The target was an MmcQ/YjbR family DNA-binding protein.

Target sequence: MFRDDDPHLAIVRRHALALPDAQEKVSHGRPAFYTTKVFAYFGGSVRLGPGDFEQHDAAVMVLPDAADEPALRQDPRFWSPAYLGPSGWLGIDLVDLDETELGELLDASYRRTASARLIRRLDASDA

Starting minibinder sequence: NNNSEENEPITLTVLTYFLDFDGEILIVEMWVEVKRAATLEEVKEEIRKEMEGVKEYIDDFGIKEIVKVTVKTFDKKGKEIGKYDLPPEDFRQ

A model of the two together, with the target as the first chain:
């Protein structure tokens, strides 16, 4: 589902692994970025029906800022990830996303998932 | 035959579900379209398939417990035809 030398993955790694204590693992055949909890996946899918999935291999799945979620769900670039969409997760293809937007989405997802201690560390580094 | 529920074959289609992550606890609610005459075993098997997809994300989110599994079933006209509160133990791995 992914190549380790994928240039899109390299970009996502650079932004995701710059966040405090972020690590990478493979989850469900895809790169996942986490501290205690996963805050982003490289790649994802849309469930079109039982056993019917549309694959998005050059994408990210993130949990957006709660205040932004209604607007982002109306943005046609975003799609509803299989299994995670009902819980507020959104996917977007990297071709539709510049690096500044990618960094902002990863930061917001990190803030929704990381410990308060790690968020305080992130806030100190942003100052 | 006419559009009576008694004469239509029933298939199970999962329309949507909601996963609620509250710390280390997962609440699963599923909305499942069931056409008439689905057997209990057919319903259970489709639930198991959906839970396998959910299961892989449980570990990613640090979830330690599934505390609620509720399934609502609907006919093709949107009428609720069943509700099941299932033992979470049947869905743990």
């Amino acid at each position: 589902m992914f190549r380790d030398d994928d240039p899109h993955l390299a970009i996502v790694r650079r932004h995701a692994l710059a966040l405090p204590d972020a690590q990478e693992k493979v989850s469900h055949g895809r790169p996942a970025f986490y501290t205690t909890k996963v805050f982003a996946y490289f790649g994802g899918s849309v469930r079109l029906g039982p056993g019917d999935f549309e694959q998005h291999d050059a994408a990210v799945m993130v949990l957006p800022d709660a205040a932004d979620e209604p607007a982002l769900r109306q943005d046609p670039r975003f799609w509803s990830p299989a299994y995670l969409g009902p819980s507020g997760w959104l996917g977007i293809d990297l071709v539709d996303l510049d690096e500044t937007e990618l960094g902002e989405l990863l930061d917001a997802s990190y803030r929704r998932t990381a410990s308060a201690r790690l968020i305080r560390r992130l806030d100190a580094s942003d100052a | 035959n006419n559009n009576s529920e008694e004469n239509e074959p029933i298939t199970l289609t999962v329309l949507t579900y909601f996963l609620d992550f509250d710390g280390e606890i997962l609440i699963v609610e599923m909305w499942v379209e069931v056409k008439r005459a689905a057997t209990l075993e057919e319903v259970k098997e489709e639930i198991r398939k959906e839970m396998e997809g959910v299961k892989e994300y449980i570990d990613d989110f640090g979830i330690k417990e599934i505390v609620k599994v509720t399934v609502k079933t609907f006919d093709k006209k949107g009428k609720e035809i069943g509700k099941y509160d299932l033992p979470p133990e049947d869905f743990r791995q």

Every structure here was modelled, and every verdict on binding is a prediction drawn from the modelled interface, not a measurement.

The first variant, Tyr57Phe in the binder's first helix, ranked about level with the starting design, which remained the incumbent. Either ring lay against the target's Tyr41, Tyr83 and Leu84, so the tyrosine hydroxyl seemed to add little in this setting.

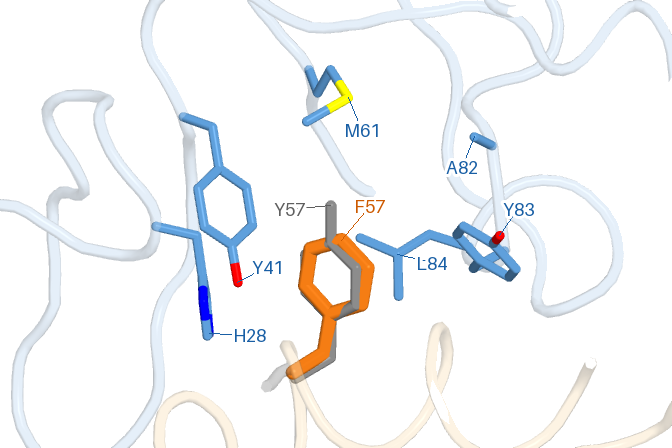
Tyr57Phe is shown near target Tyr41, Tyr83 and Leu84, with the old side chain in gray, the new one in orange and target residues in blue. Dashes in these pictures mark polar contacts in a single prediction; some don't hold up in repeat predictions, and the text doesn't count them.

Gly23Thr, in the binder's second strand, left the ranking essentially unchanged. The glycine had only grazed target Lys37, and threonine found no lasting partner. New contacts elsewhere, including one between binder Phe21 and target Leu63, brought no net benefit.

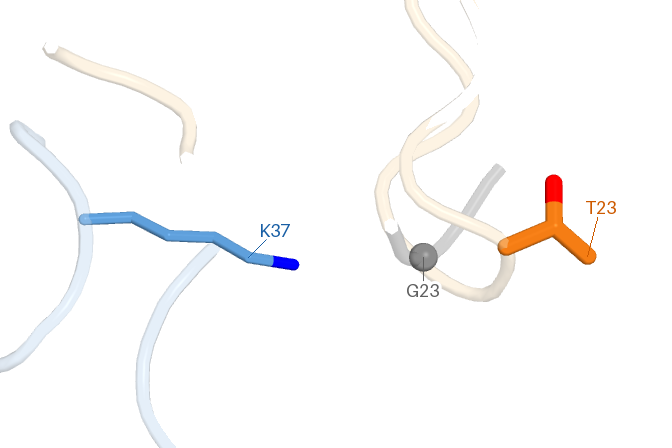
Gly23Thr is shown beside target Lys37.

Gly23Asp, at the same position, was computed to be neutral. A carboxylate could in principle pair with target Lys37, but this one formed no persistent contact. Nearby opposite charges did not guarantee a salt bridge.

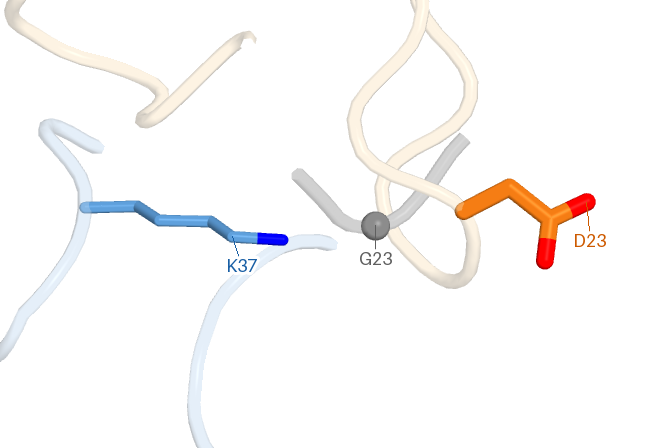
Gly23Asp is shown with target Lys37.

Phe21Trp, in a binder loop, ranked alongside the incumbent. Tryptophan kept the packing against target Ser87, reached Leu63 and added a backbone hydrogen bond with Lys37, yet the larger aromatic offered no predicted advantage.

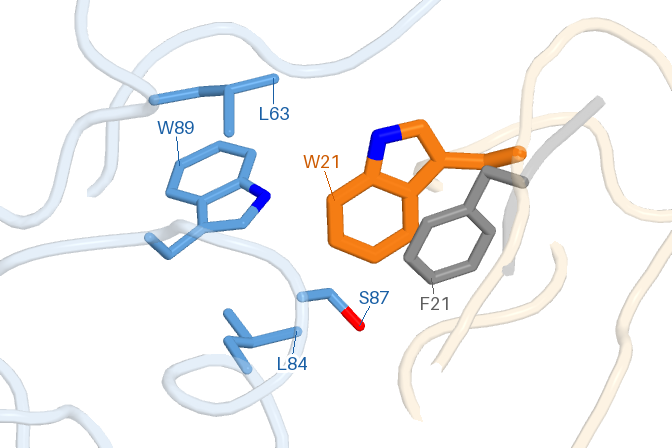
Phe21Trp appears with target Leu63, Leu84, Ser87 and Trp89.

Phe21Lys, in the same loop, gave a far better predicted binder and became the incumbent. Whereas phenylalanine had rested on target Ser87, lysine had no settled contact, and the binder shifted on the target. Binder Leu15 now met target Pro86, binder Glu24 formed a salt bridge with target Lys37, and binder Ile27 made a backbone hydrogen bond with target Ser87. Binder Tyr17 left target Tyr83 and Pro86, and binder Glu50 lost its salt bridge to target Arg47. The gain probably came from this new seating, which an aromatic residue at position 21 may have discouraged.

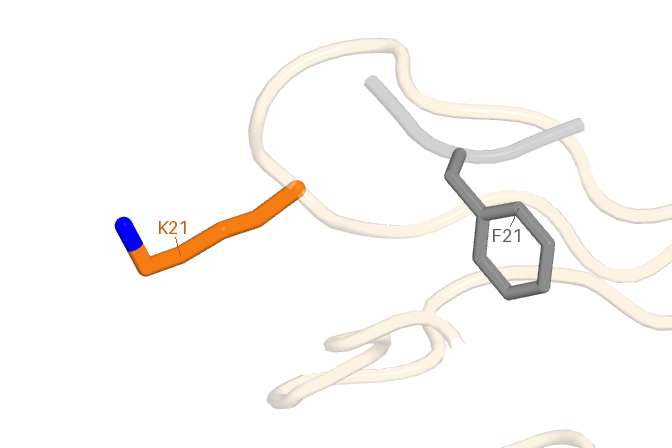
Phe21Lys is shown with the old binder laid onto the new pose and no target residue near enough to draw.

Phe61Asp, in the binder's first helix, was computed to be strongly unfavorable. The ring had nestled against target Leu84 and Trp89, and with aspartate the binder could not be placed reliably. A small charged group presumably could not cover this hydrophobic patch and would be costly to strip of water.

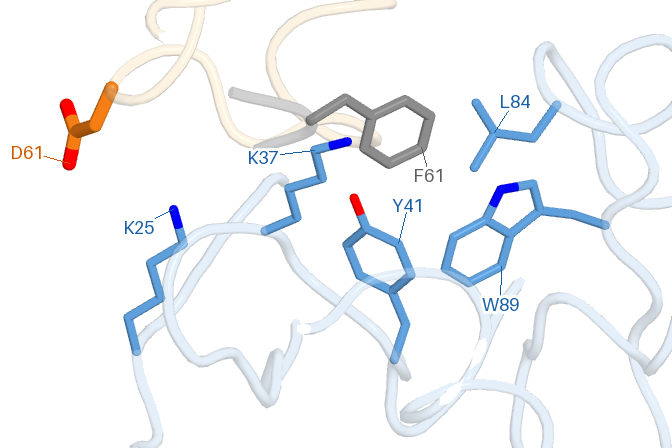
Phe61Asp is laid onto the earlier design's pose, near target Tyr41, Leu84 and Trp89.

Next door, Asp60Phe ranked far lower than the incumbent. Aspartate had formed a salt bridge with target Lys25, hydrogen bonds with Ser27 and Tyr41, and a backbone-to-backbone hydrogen bond with Val38. Phenylalanine merely leaned on Lys25, Ser27 and Val38, and packing was apparently no substitute for that polar network.

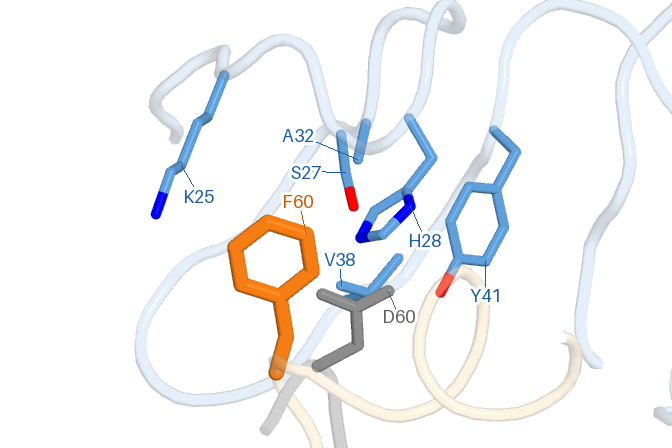
Asp60Phe is shown among target Lys25, Ser27, Val38 and Tyr41.

Glu56Arg, a charge reversal on the same helix, made little difference to the ranking. Arginine still lay against target His28 but lost the hydrogen bond to its backbone. Meanwhile, target Lys37 exchanged binder Glu24 for Asp20 and Asp22 as salt-bridge partners. Negative charge at position 56 appeared dispensable.

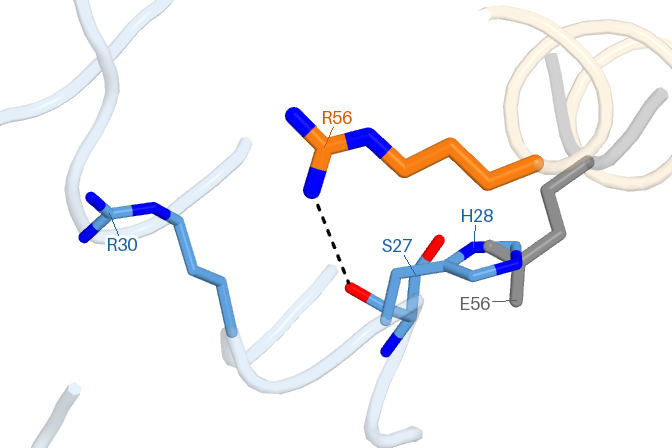
Glu56Arg appears beside target Ser27, His28 and Arg30.

With Asp60Asn, the design was a poorer predicted binder. Asparagine hydrogen-bonded to target Lys25, Ser27 and Tyr41, but the salt bridge and the backbone bond with Val38 were gone. Because the amide is close to aspartate in size and shape, the comparison suggested that the charge itself mattered.

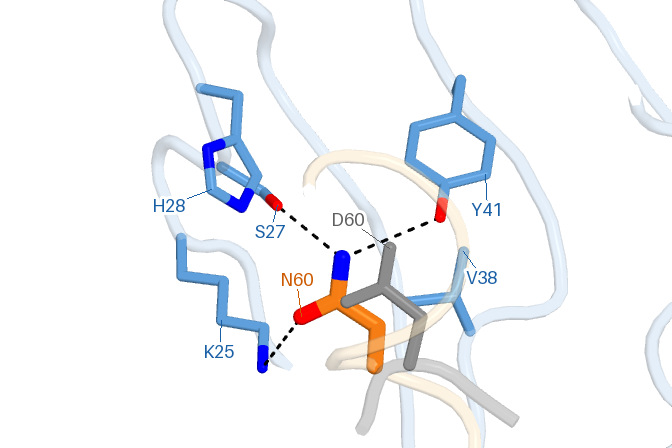
Asp60Asn is drawn with target Lys25, Ser27, Val38 and Tyr41.

Thr11Val, in the binder's first strand, ranked higher and joined Phe21Lys in the incumbent. Both side chains touched target Pro50, whose nonpolar ring plausibly preferred a methyl group to a hydroxyl. Elsewhere, binder Asp20 and Asp22 took over from Glu24 at target Lys37, binder Lys21 reached target Thr36, and binder Trp31 and Phe61 parted from target Leu48 and Leu84, respectively. The benefit was therefore not necessarily local.

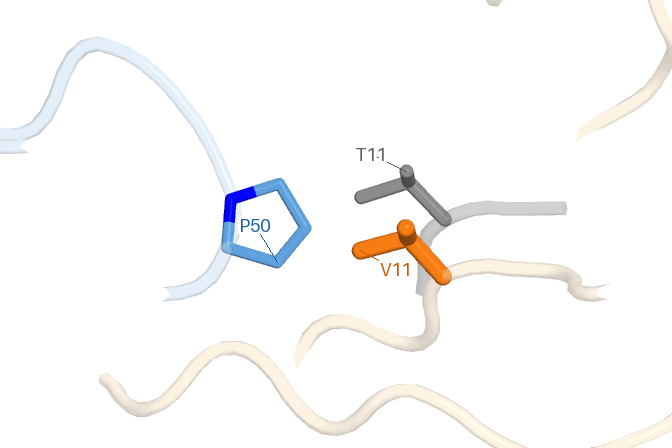
Thr11Val is shown next to target Pro50.

Tyr57Phe, tried again on this incumbent, was computed to be unfavorable. Both rings contacted target His28, Tyr41, Tyr83 and Leu84, so the local contacts did not explain the drop. Farther away, binder Lys21 left target Thr36, and binder Phe61 regained target Leu84. A replacement that had been neutral in one background carried a cost in another.

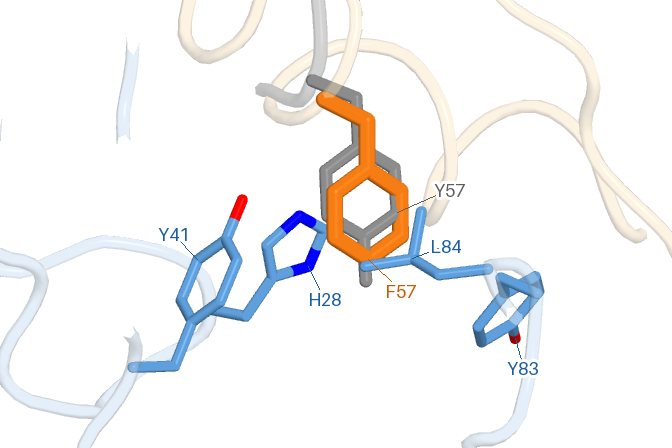
Tyr57Phe is shown among target His28, Tyr41, Tyr83 and Leu84.

The Met30Ile variant, altered in the binder's second strand, roughly tied with the incumbent. Methionine had only brushed target Arg47 and Tyr83, while isoleucine settled against Tyr83. That closer fit, accompanied by loss of the contact between binder Lys21 and target Thr36, yielded no overall gain.

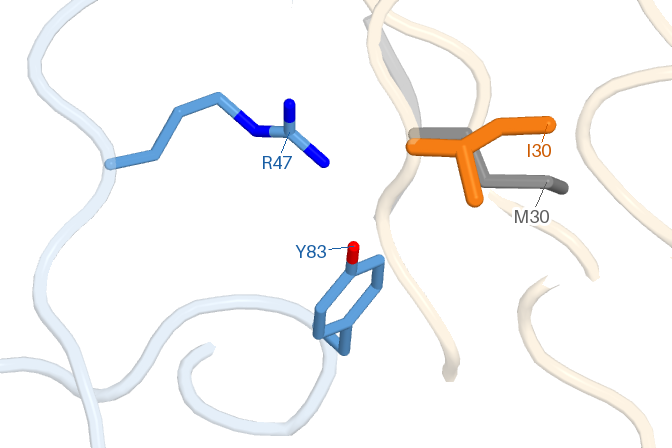
Met30Ile appears with target Arg47 and Tyr83.

Gly53Lys, in the binder's first helix, ranked neither appreciably higher nor lower. A glancing contact with target His28 became a backbone hydrogen bond, but the added charge found no salt-bridge partner. The site seemed to have room for a long side chain without rewarding it.

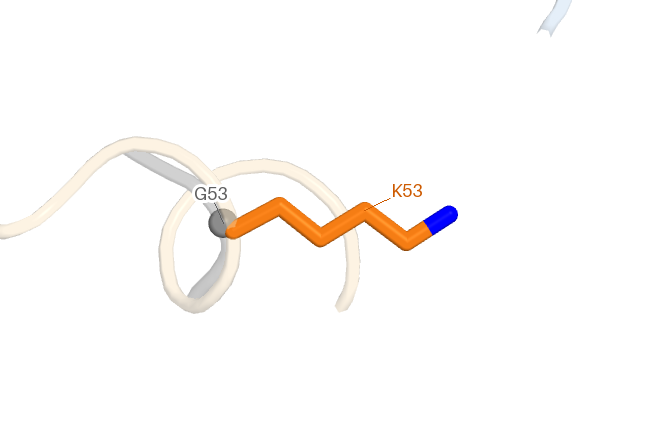
Gly53Lys is shown with no target residue close enough to be drawn.

Asp60Ile produced a much poorer predicted binder. The model found no dependable arrangement for the complex, so no new contacts could be read. Isoleucine's side chain can neither pair with target Lys25 nor hydrogen-bond to Ser27 and Tyr41, which probably explains why it, like phenylalanine, cost more than asparagine had.

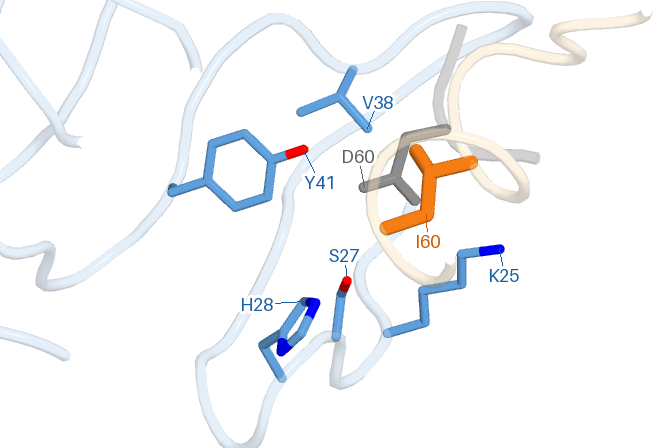
Asp60Ile is drawn near target Lys25, Ser27, Val38 and Tyr41.

In the binder's second strand, Glu29Tyr ranked far lower. Tyrosine preserved both the backbone-to-backbone hydrogen bond with target Tyr83 and the packing against Pro86. Binder Ile27 lost touch with target Pro86, and binder Glu50 gained a hydrogen bond to target Tyr83. These modest changes did not account for so large a drop, although added bulk or lost charge may have contributed.

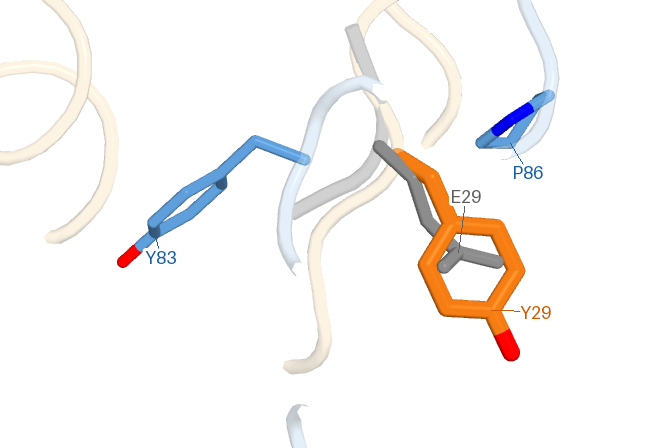
Glu29Tyr is shown beside target Tyr83 and Pro86.

Leu26His, on the same strand, was computed to be unfavorable. Leucine had skimmed target Leu84 and Ser87, and histidine skimmed only Ser87. Binder Phe61 traded target Tyr41 for Leu84, and binder Lys21 left target Thr36. With so little direct contact, the replacement may have acted by disturbing the binder's own packing.

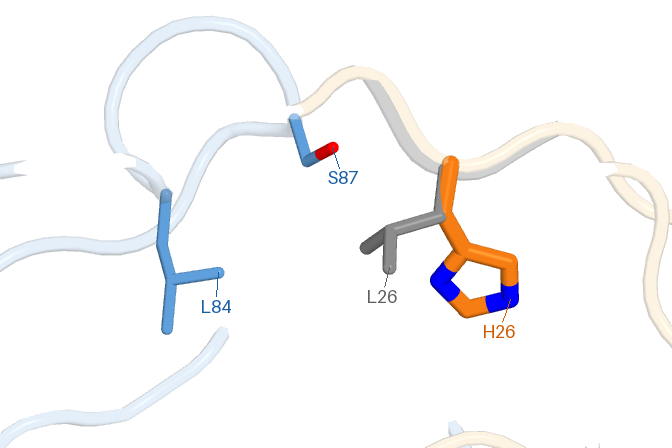
Leu26His appears with target Leu84 and Ser87.

Phe61Lys, in the binder's first helix, ranked far lower than the incumbent. Phenylalanine had rested against target Tyr41 and Trp89, whereas the lysine variant had no trustworthy placement. Since both charges had now fared badly here, the likeliest cause was the loss of a hydrophobic ring from a nonpolar patch.

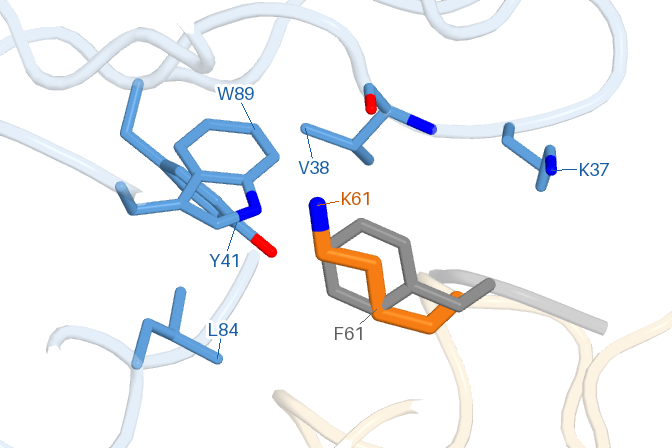
Phe61Lys is laid onto the earlier design's pose, near target Tyr41, Leu84 and Trp89.

The best design overall was Thr11Val/Phe21Lys, a far better predicted binder than the starting design.

Final sequence: NNNSEENEPIVLTVLTYFLDKDGEILIVEMWVEVKRAATLEEVKEEIRKEMEGVKEYIDDFGIKEIVKVTVKTFDKKGKEIGKYDLPPEDFRQ

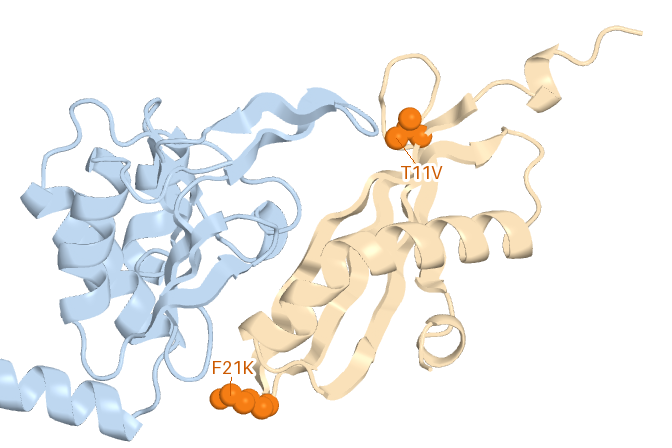
The whole final complex is shown with the target in pale blue, the binder in pale orange and the side chains that differ from the start as orange spheres.

Against this target, the predictions favored a helix carrying an acidic anchor beside aromatic ones. Binder Asp60 supplied a carboxylate for target Lys25, Ser27 and Tyr41. Binder Phe61 covered target Tyr41 and Trp89, while binder Tyr57, preferred to phenylalanine in the final background, lay against target His28, Tyr41, Tyr83 and Leu84. Farther along the helix, binder Glu50 paired with target Arg47.

Binder residues 27 to 29 ran along target Tyr83, Pro86 and Ser87, held by packing and backbone hydrogen bonds. The predictions also favored a small nonpolar residue at binder position 11, facing target Pro50, and lysine over an aromatic at position 21, flanked by aspartates that paired with target Lys37.

Binder positions 23, 30, 53 and 56 tolerated the replacements tried without benefiting from them. The predictions weighed against removing the charge of binder Asp60, especially for a hydrophobic side chain, against putting either charge at position 61, and against tyrosine at 29 or histidine at 26.